# Tuning a minibinder against a bacterial signal peptidase

The target is an Enterobacterales signal peptidase of the S26 family: MYFKSYPASYTKNDTVLVCLDDEIARWSVDHHIIAGGLGCRQSAPLLKKIVATEGDRVTVTHKGIVVNDVLVPNTAPIARKIKQWNIIDREILLKPTEYIVVANQNNLSFDSRYFGVVTDRNITAKIRPFYLFD

The starting minibinder has 79 residues: MKEVIPYIFYDDDGNPIIAAKSKEEFSESEILEAVKQLKDLARENGLNPDEYAVFLGEDEKTGEYLVILRLKPEFRRKR

Computed backbone of the complex, before any changes:
């Protein structure tokens, strides 16, 4: 008999909802970095894309998030007012359940460039399109 | 009718996202009903439901399910 508490498995380019750890979320709401509200314990959820998973090599430089020696576009940590959490200032190897998430359609997003690694405990849903016919 | 609470949150560009969460899996008819409720909430908040596409979400760890309205790509604002 299996119990339902298996670790979740996400892949690169999955679109996910993220709830940050309570300390980070509360600070971020108090400083108007993210919205309060429903969805997470301390905040609204964040909509992000996974760009690195278990086994990837990751660092964050002044030019942005680098995954396996490839720069992820539009990820430079240019916002001076944002507290940096869990800084990735030298290359790490992602462990099981560890992910890097971004919203890199522009260069001002609050994502892993500032808060570092998230885990499967932080990811509360993988979302996908649903097509209605008729 | 499932016990769900709809809510609105925003992506990093400030685009509204409208969601309903359930601890139970949605049947197809329940998805359609949730979508109708989310579109009604969108209208109540001055949003145009025709600009939104439907997404589904699942937290594999907890078994919780989501029905989501997200702006179609052509209606999303850029910063």
């Amino acid at each position: 008999m299996y119990f339902k508490s298996y670790p979740a498995s996400y892949t690169k380019n999955d679109t996910v909802l993220v709830c940050l750890d309570d300390e980070i979320a509360r600070w971020s709401v108090d400083h108007h970095i993210i919205a309060g509200g429903l969805g997470c314990r301390q905040s609204a959820p964040l909509l992000k894309k996974i760009v690195a998973t278990e086994g990837d090599r990751v660092t964050v430089t002044h030019k942005g998030i680098v995954v396996n020696d490839v720069l992820v576009p539009n990820t430079a940590p240019i916002a001076r007012k944002i507290k940096q959490w869990n800084i990735i200032d030298r290359e790490i190897l992602l462990k099981p359940t560890e992910y890097i998430v971004v919203a890199n359609q522009n260069n001002l997003s609050f994502d892993s460039r500032y808060f570092g690694v998230v885990t499967d405990r932080n990811i509360t849903a993988k979302i996908r399109p649903f097509y209605l016919f008729d | 009718m499932k016990e769900v609470i709809p809510y609105i949150f925003y992506d990093d560009d400030g685009n509204p996202i409208i969601a309903a969460k359930s601890k139970e899996e949605f049947s197809e008819s329940e998805i359609l009903e949730a979508v109708k409720q989310l579109k009604d909430l969108a209208r109540e908040n001055g949003l145009n439901p025709d600009e939104y596409a439907v997404f589904l979400g699942e937290d594999e760890k907890t078994g919780e399910y989501l029905v989501i309205l997200r702006l179609k790509p052509e209606f999303r604002r850029k910063r």

The binder's third strand pairs with a target strand through backbone hydrogen bonds to target K126, R128 and F130. Nearby side chains cover a hydrophobic surface that includes target L17, L38, P45, L47 and I127, while binder D12 forms a salt bridge with target K48.

All structures and effects on binding here are computed, and none has been tested experimentally. Each variant is compared with its parent, the best design so far. Residues belong to the binder unless marked as the target's.

## Variant 1

G57A/E60K/R70W alters two strands and their connecting loop. G57 grazes target K126 and I127, E60 grazes target A8 and S9, and R70 rests on target L47. The result is a predicted gain, and this becomes the parent.

A57 now meets target I127, and W70 spans target T15, L47 and I127. K60 lies against target Y6 and T124 and hydrogen-bonds to the backbone of target D120 and T124. Fuller hydrophobic packing and a better anchored loop may both contribute.

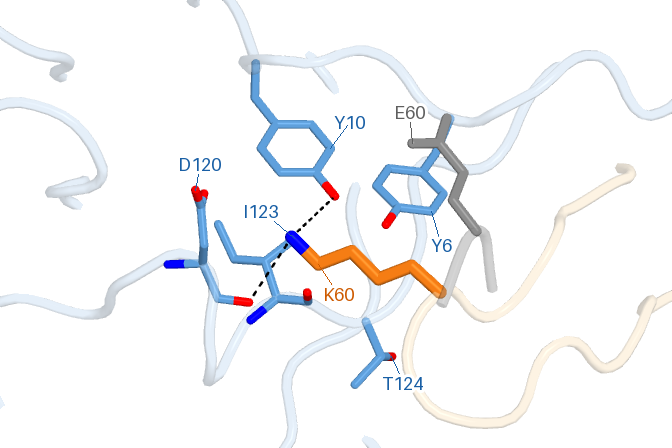
E60K near target Y6, D120 and T124, with the old side chain gray, the new one orange and target residues blue. These views use one predicted model apiece and draw its polar contacts as dashes; some don't hold up in repeat predictions, and the text doesn't count them.

## Variant 2

F26Y/K60A/W70Y revisits K60 and W70 and changes a loop residue touching target F3. Computed binding goes down, so the parent stays.

Y26 loses its contact, A60 keeps only the backbone bond to target T124, and Y70 reaches only target L47. The smaller side chains at 60 and 70 probably cover too little surface.

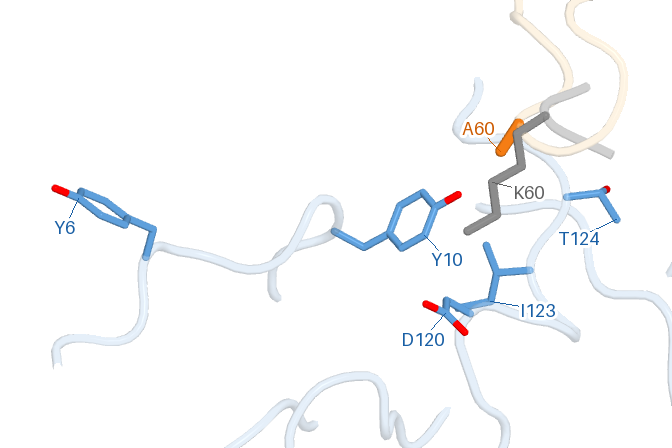
K60A beside target Y6, D120 and T124.

## Variant 3

In Y10F/E25R/E58D/W70Q, the tryptophan changes along with Y10, which has no stable contact, E25, which touches target F3, and E58, which skims target Y6 and nearby residues. The predicted loss is large.

R25 leaves target F3, and Q70 retains only target L47. D58 gains a salt bridge with target R128, apparently too little to offset the lost packing.

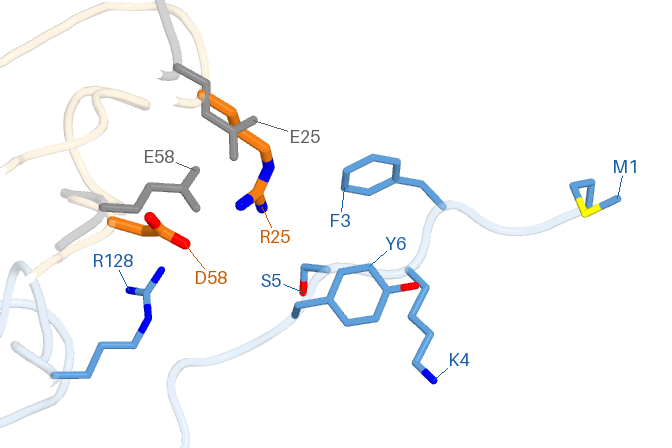
E58D and E25R with target F3, Y6 and R128.

## Variant 4

F9Y/K60W/R77Y replaces first-strand F9, which sits on target L17 and P45, the loop anchor K60, and R77, which has no lasting contact. It is predicted to impair binding severely.

Y9 shifts to target A44 and P45, and Y7 loses target L38. W60 lies against target D120, R121, I123 and T124 but gives up target Y6. A broader footprint evidently does not guarantee improvement.

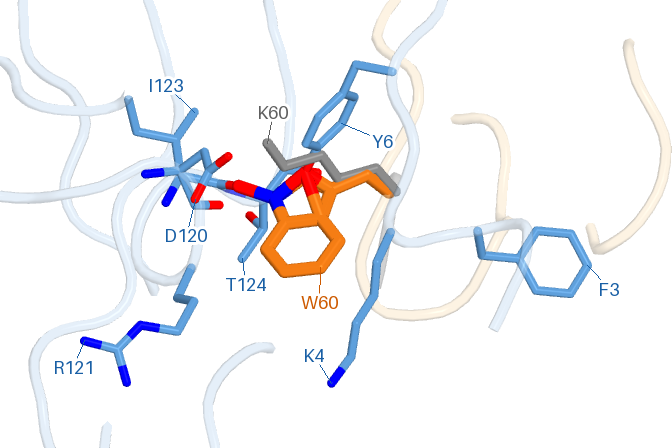
K60W among target Y6, D120, R121, I123 and T124.

## Variant 5

F26A/K39L/K60P/L66A changes F26 and K60 again, plus helical K39, grazing target L132, and fourth-strand L66, grazing target F3 and L17. This is expected to be a much weaker binder.

The binder shifts: P60 meets target Y10, A26 loses target F3, and A57 and W70 leave target I127. Proline lacks a backbone NH and restricts the loop, which may contribute.

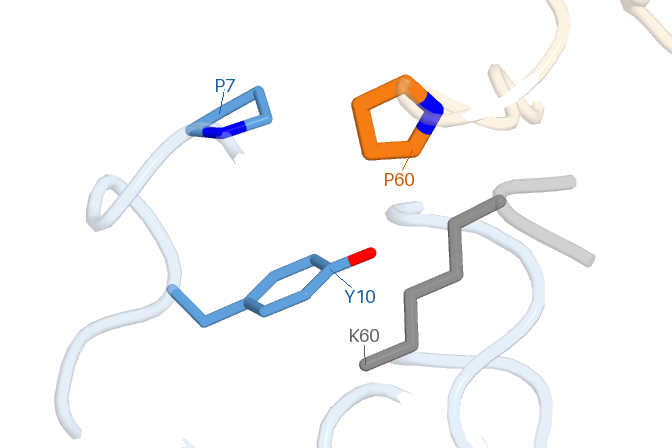
K60P near target P7 and Y10.

## Variant 6

F26R/A57E/L66A puts charges at positions touching target F3 and I127, respectively, and shortens L66. Computed binding drops sharply.

The model finds no reliable placement, so new contacts cannot be read. A carboxylate against hydrophobic target I127 is one plausible cost.

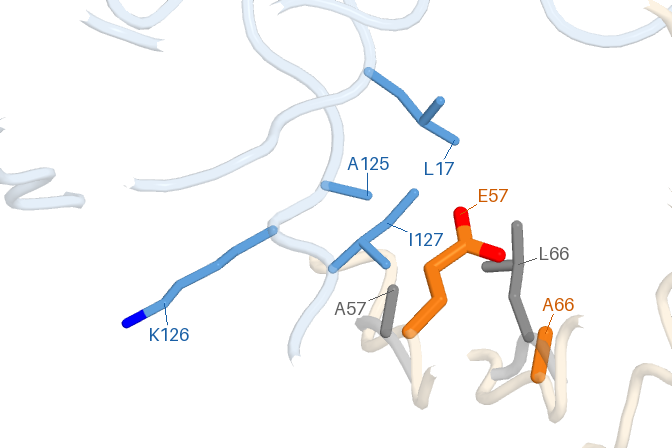
A57E and L66A with target L17, A125, K126 and I127.

## Variant 7

F9Y/D50K/K61N/R77I changes F9, on target L17 and P45, and K61, which hydrogen-bonds to the backbone of target R121. Loop residues D50 and R77 have no stable target partner. A large predicted loss follows.

The bound arrangement is uncertain, leaving no contacts to explain the result.

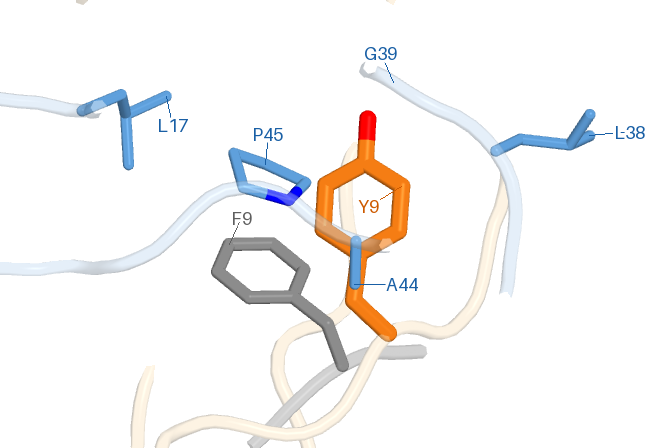
F9Y near target L17, L38, A44 and P45.

## Variant 8

V54I/K60M/R77W alters K60, R77 and third-strand V54, which contacts target F130 and L132. It is predicted to weaken binding greatly.

I54 preserves its contacts and W77 reaches target Q105, but Y7 loses target L38 and M60 only brushes the target. Methionine approaches lysine's length without its amino group, so the lost hydrogen bonds may matter.

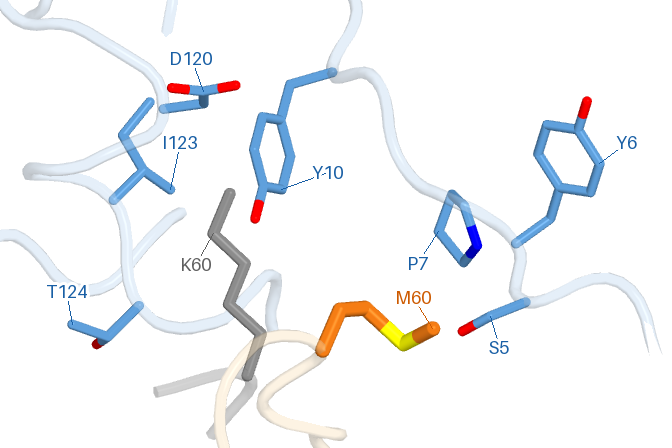
K60M beside target Y6, D120 and T124.

## Variant 9

E25S/E28A/R77I replaces R77 and two glutamates: E25 touches target F3, and helical E28 hydrogen-bonds to and rests against target Y2. This is expected to be a weaker binder.

None of the new residues holds a target contact, although L32 gains target L132. The short side chains at 25 and 28 probably cannot reach the target's N-terminal rings.

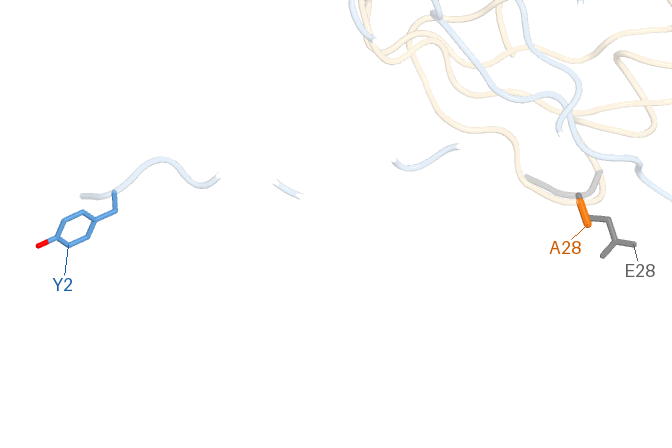
E28A next to target Y2.

## Variant 10

F9M/E25Q/L32F/D59L changes F9 and E25 along with two marginal contacts, L32 near target F130 and L132, and D59 near target T124 and A125. Computed binding falls steeply.

No dependable complex emerges. Removing a ring at 9 or adding one at 32 could disturb packing, but the cause is unresolved.

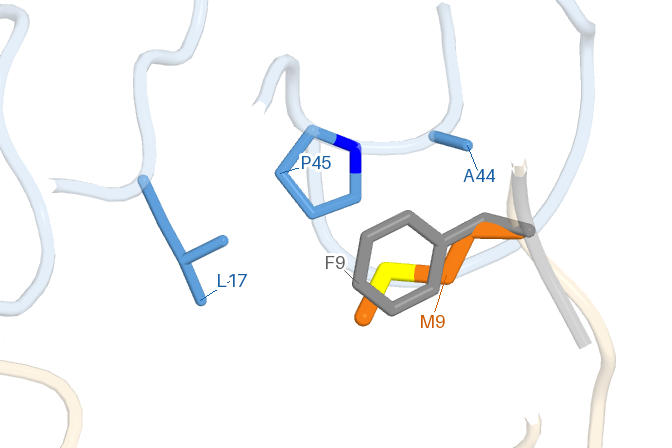
F9M with target L17, A44 and P45.

## Variant 11

D12S/L56D/Y65I alters the salt-bridge partner of target K48 and two strand residues on target F3, with L56 also touching target F130. The predicted loss is large.

The binder cannot be placed with confidence. Removing a salt bridge and putting a charge among aromatic rings are both likely penalties.

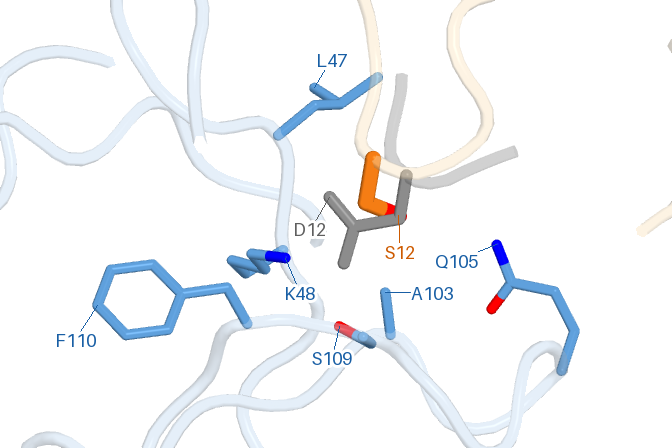
D12S near target K48, S109 and F110.

## Variant 12

F9Y/K39R/K61N/V67I changes F9 on target L17 and P45, K39 near target L132, K61 on target R121, and fourth-strand V67, which lacks a stable contact. It is predicted to improve binding and replaces variant 1 as the parent.

Y9 now meets target L38 and A44, N61 meets target T124, I67 grazes target F3, and R39 holds no contact. D12 gains a hydrogen bond to the backbone of target F110, and D13 one to target S109, perhaps seating that loop better. Variant 7 also carries F9Y/K61N, so the accompanying substitutions seem to decide the difference.

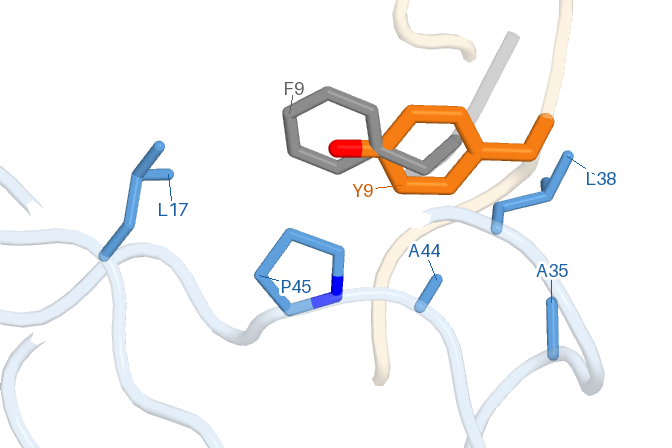
F9Y among target L17, A35, L38, A44 and P45.

## Variant 13

V35A/D59R/N61D shortens a helical residue on target L132 and changes the charge at two positions beside target T124. It is predicted to impair binding markedly.

R59 hydrogen-bonds to the backbone of target G39, and D61 stays on target T124. However, A35 barely reaches target L132, and Y9, D12 and D13 each lose packing. These scattered losses may outweigh the new bond.

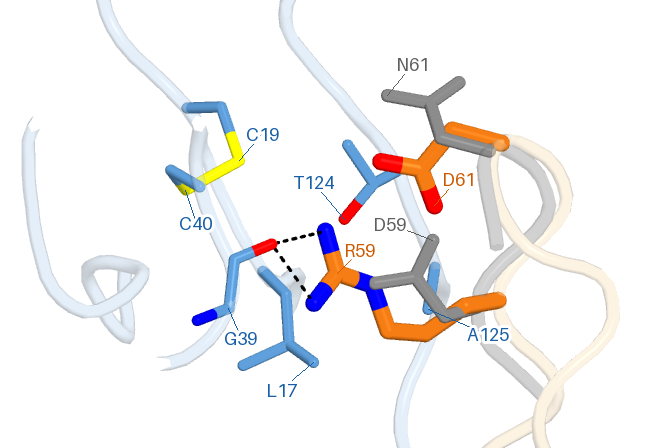
D59R and N61D with target G39, T124 and A125.

## Variant 14

D12N/L56G/R76L/R79M changes D12, paired with target K48, and L56, now against target Y2, F3 and F130. In the tail, R76 grazes target Q105 and R79 touches target L108. Computed binding goes far down.

No trustworthy placement remains. Asparagine cannot form the salt bridge, and glycine removes packing while probably loosening the strand.

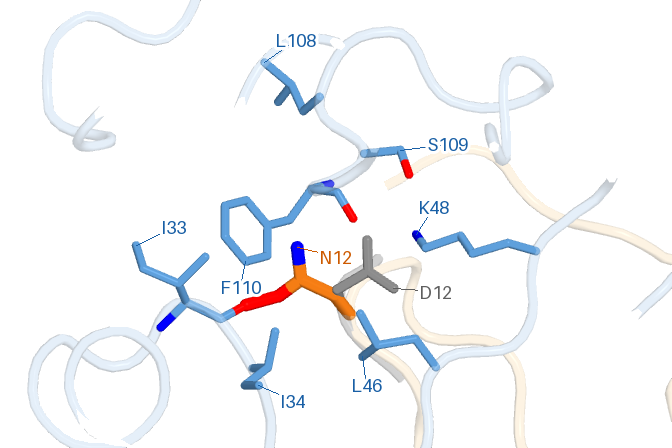
D12N near target I33, L46, K48 and F110.

## Variant 15

E25T/L56T/A57L/Y65M replaces three residues touching target F3 and enlarges A57, on target I127. This is expected to be a far weaker binder.

The modeled complex is again unreliable. Threonine may be too short and polar for the aromatic patch, while leucine may crowd position 57.

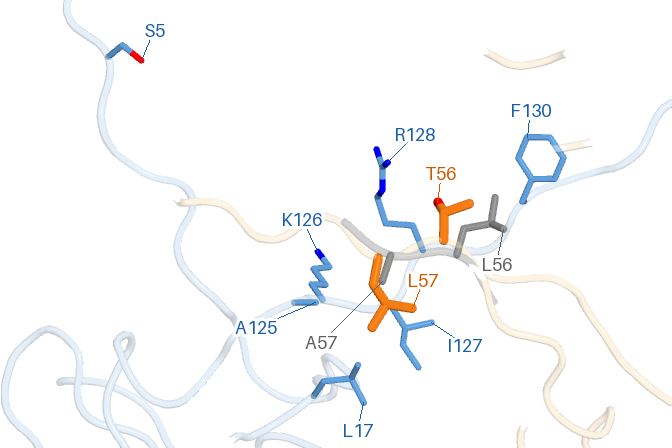
L56T and A57L with target L17, I127, R128 and F130.

## Variant 16

E28L/Y52F/E58H changes E28, hydrogen-bonded to target Y2, and two third-strand residues: Y52, without a stable contact, and E58, resting on target Y6. It is predicted to strengthen binding and is carried forward.

L28 gives up the hydrogen bond but contacts both target Y2 and F130. H58 keeps the packing on target Y6 and adds a hydrogen bond to it, while F52 still has no partner. D59 and the P73 backbone gain hydrogen bonds to target T124 and Q105, respectively. A better fit to the target's rings is a plausible explanation.

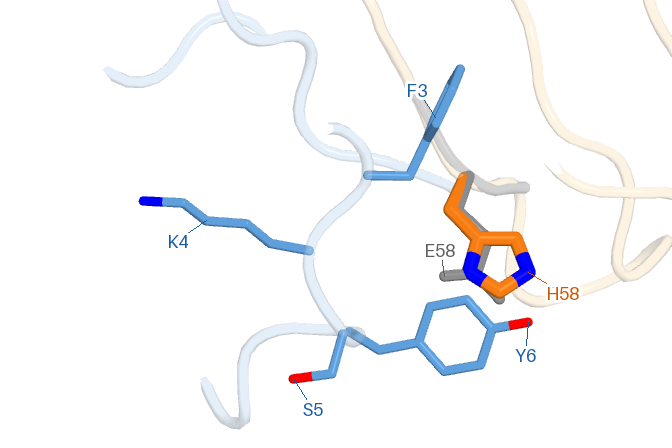
E58H beside target F3, K4, S5 and Y6.

## What this target wants

Variant 16 is the best design overall, combining the substitutions of variants 1, 12 and 16 for a large predicted gain over the start.

Its sequence is: MKEVIPYIYYDDDGNPIIAAKSKEEFSLSEILEAVKQLRDLARENGLNPDEFAVFLAHDKNTGEYLIILWLKPEFRRKR

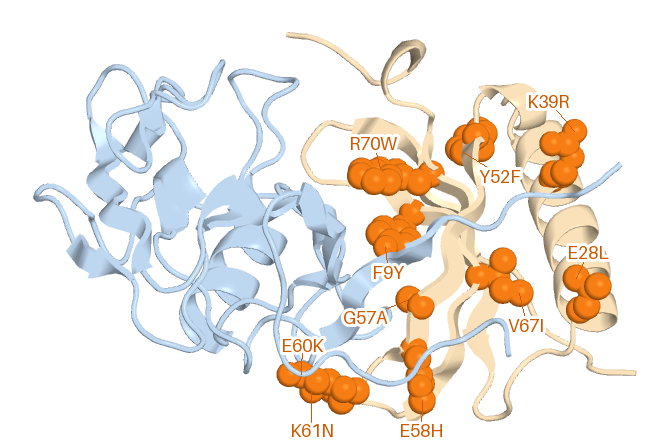
The final complex, with the target pale blue, the binder pale orange and side chains that differ from the start as orange spheres.

Because substitutions always come in groups, preferences at single positions are inferences. The predictions favor a strand paired along the target's edge, with hydrophobic side chains on both faces. On one, L56 joins F26, L28, I31 and Y65 around target Y2, F3 and F130. On the other, F55, a small A57 and a broad W70 cover target I127. Nearby, aromatic Y7 and Y9 meet target L38.

Around this core, they favor specific polar contacts: aspartate at 12 for target K48, histidine at 58 for target Y6, and lysine at 60 for the backbone of target D120 and I123.

They disfavor variants that remove the charge at 12, put glycine or polar residues at 56, add bulk or charge beyond alanine at 57, replace K60, shrink W70, or give up contact with target Y2 and F3.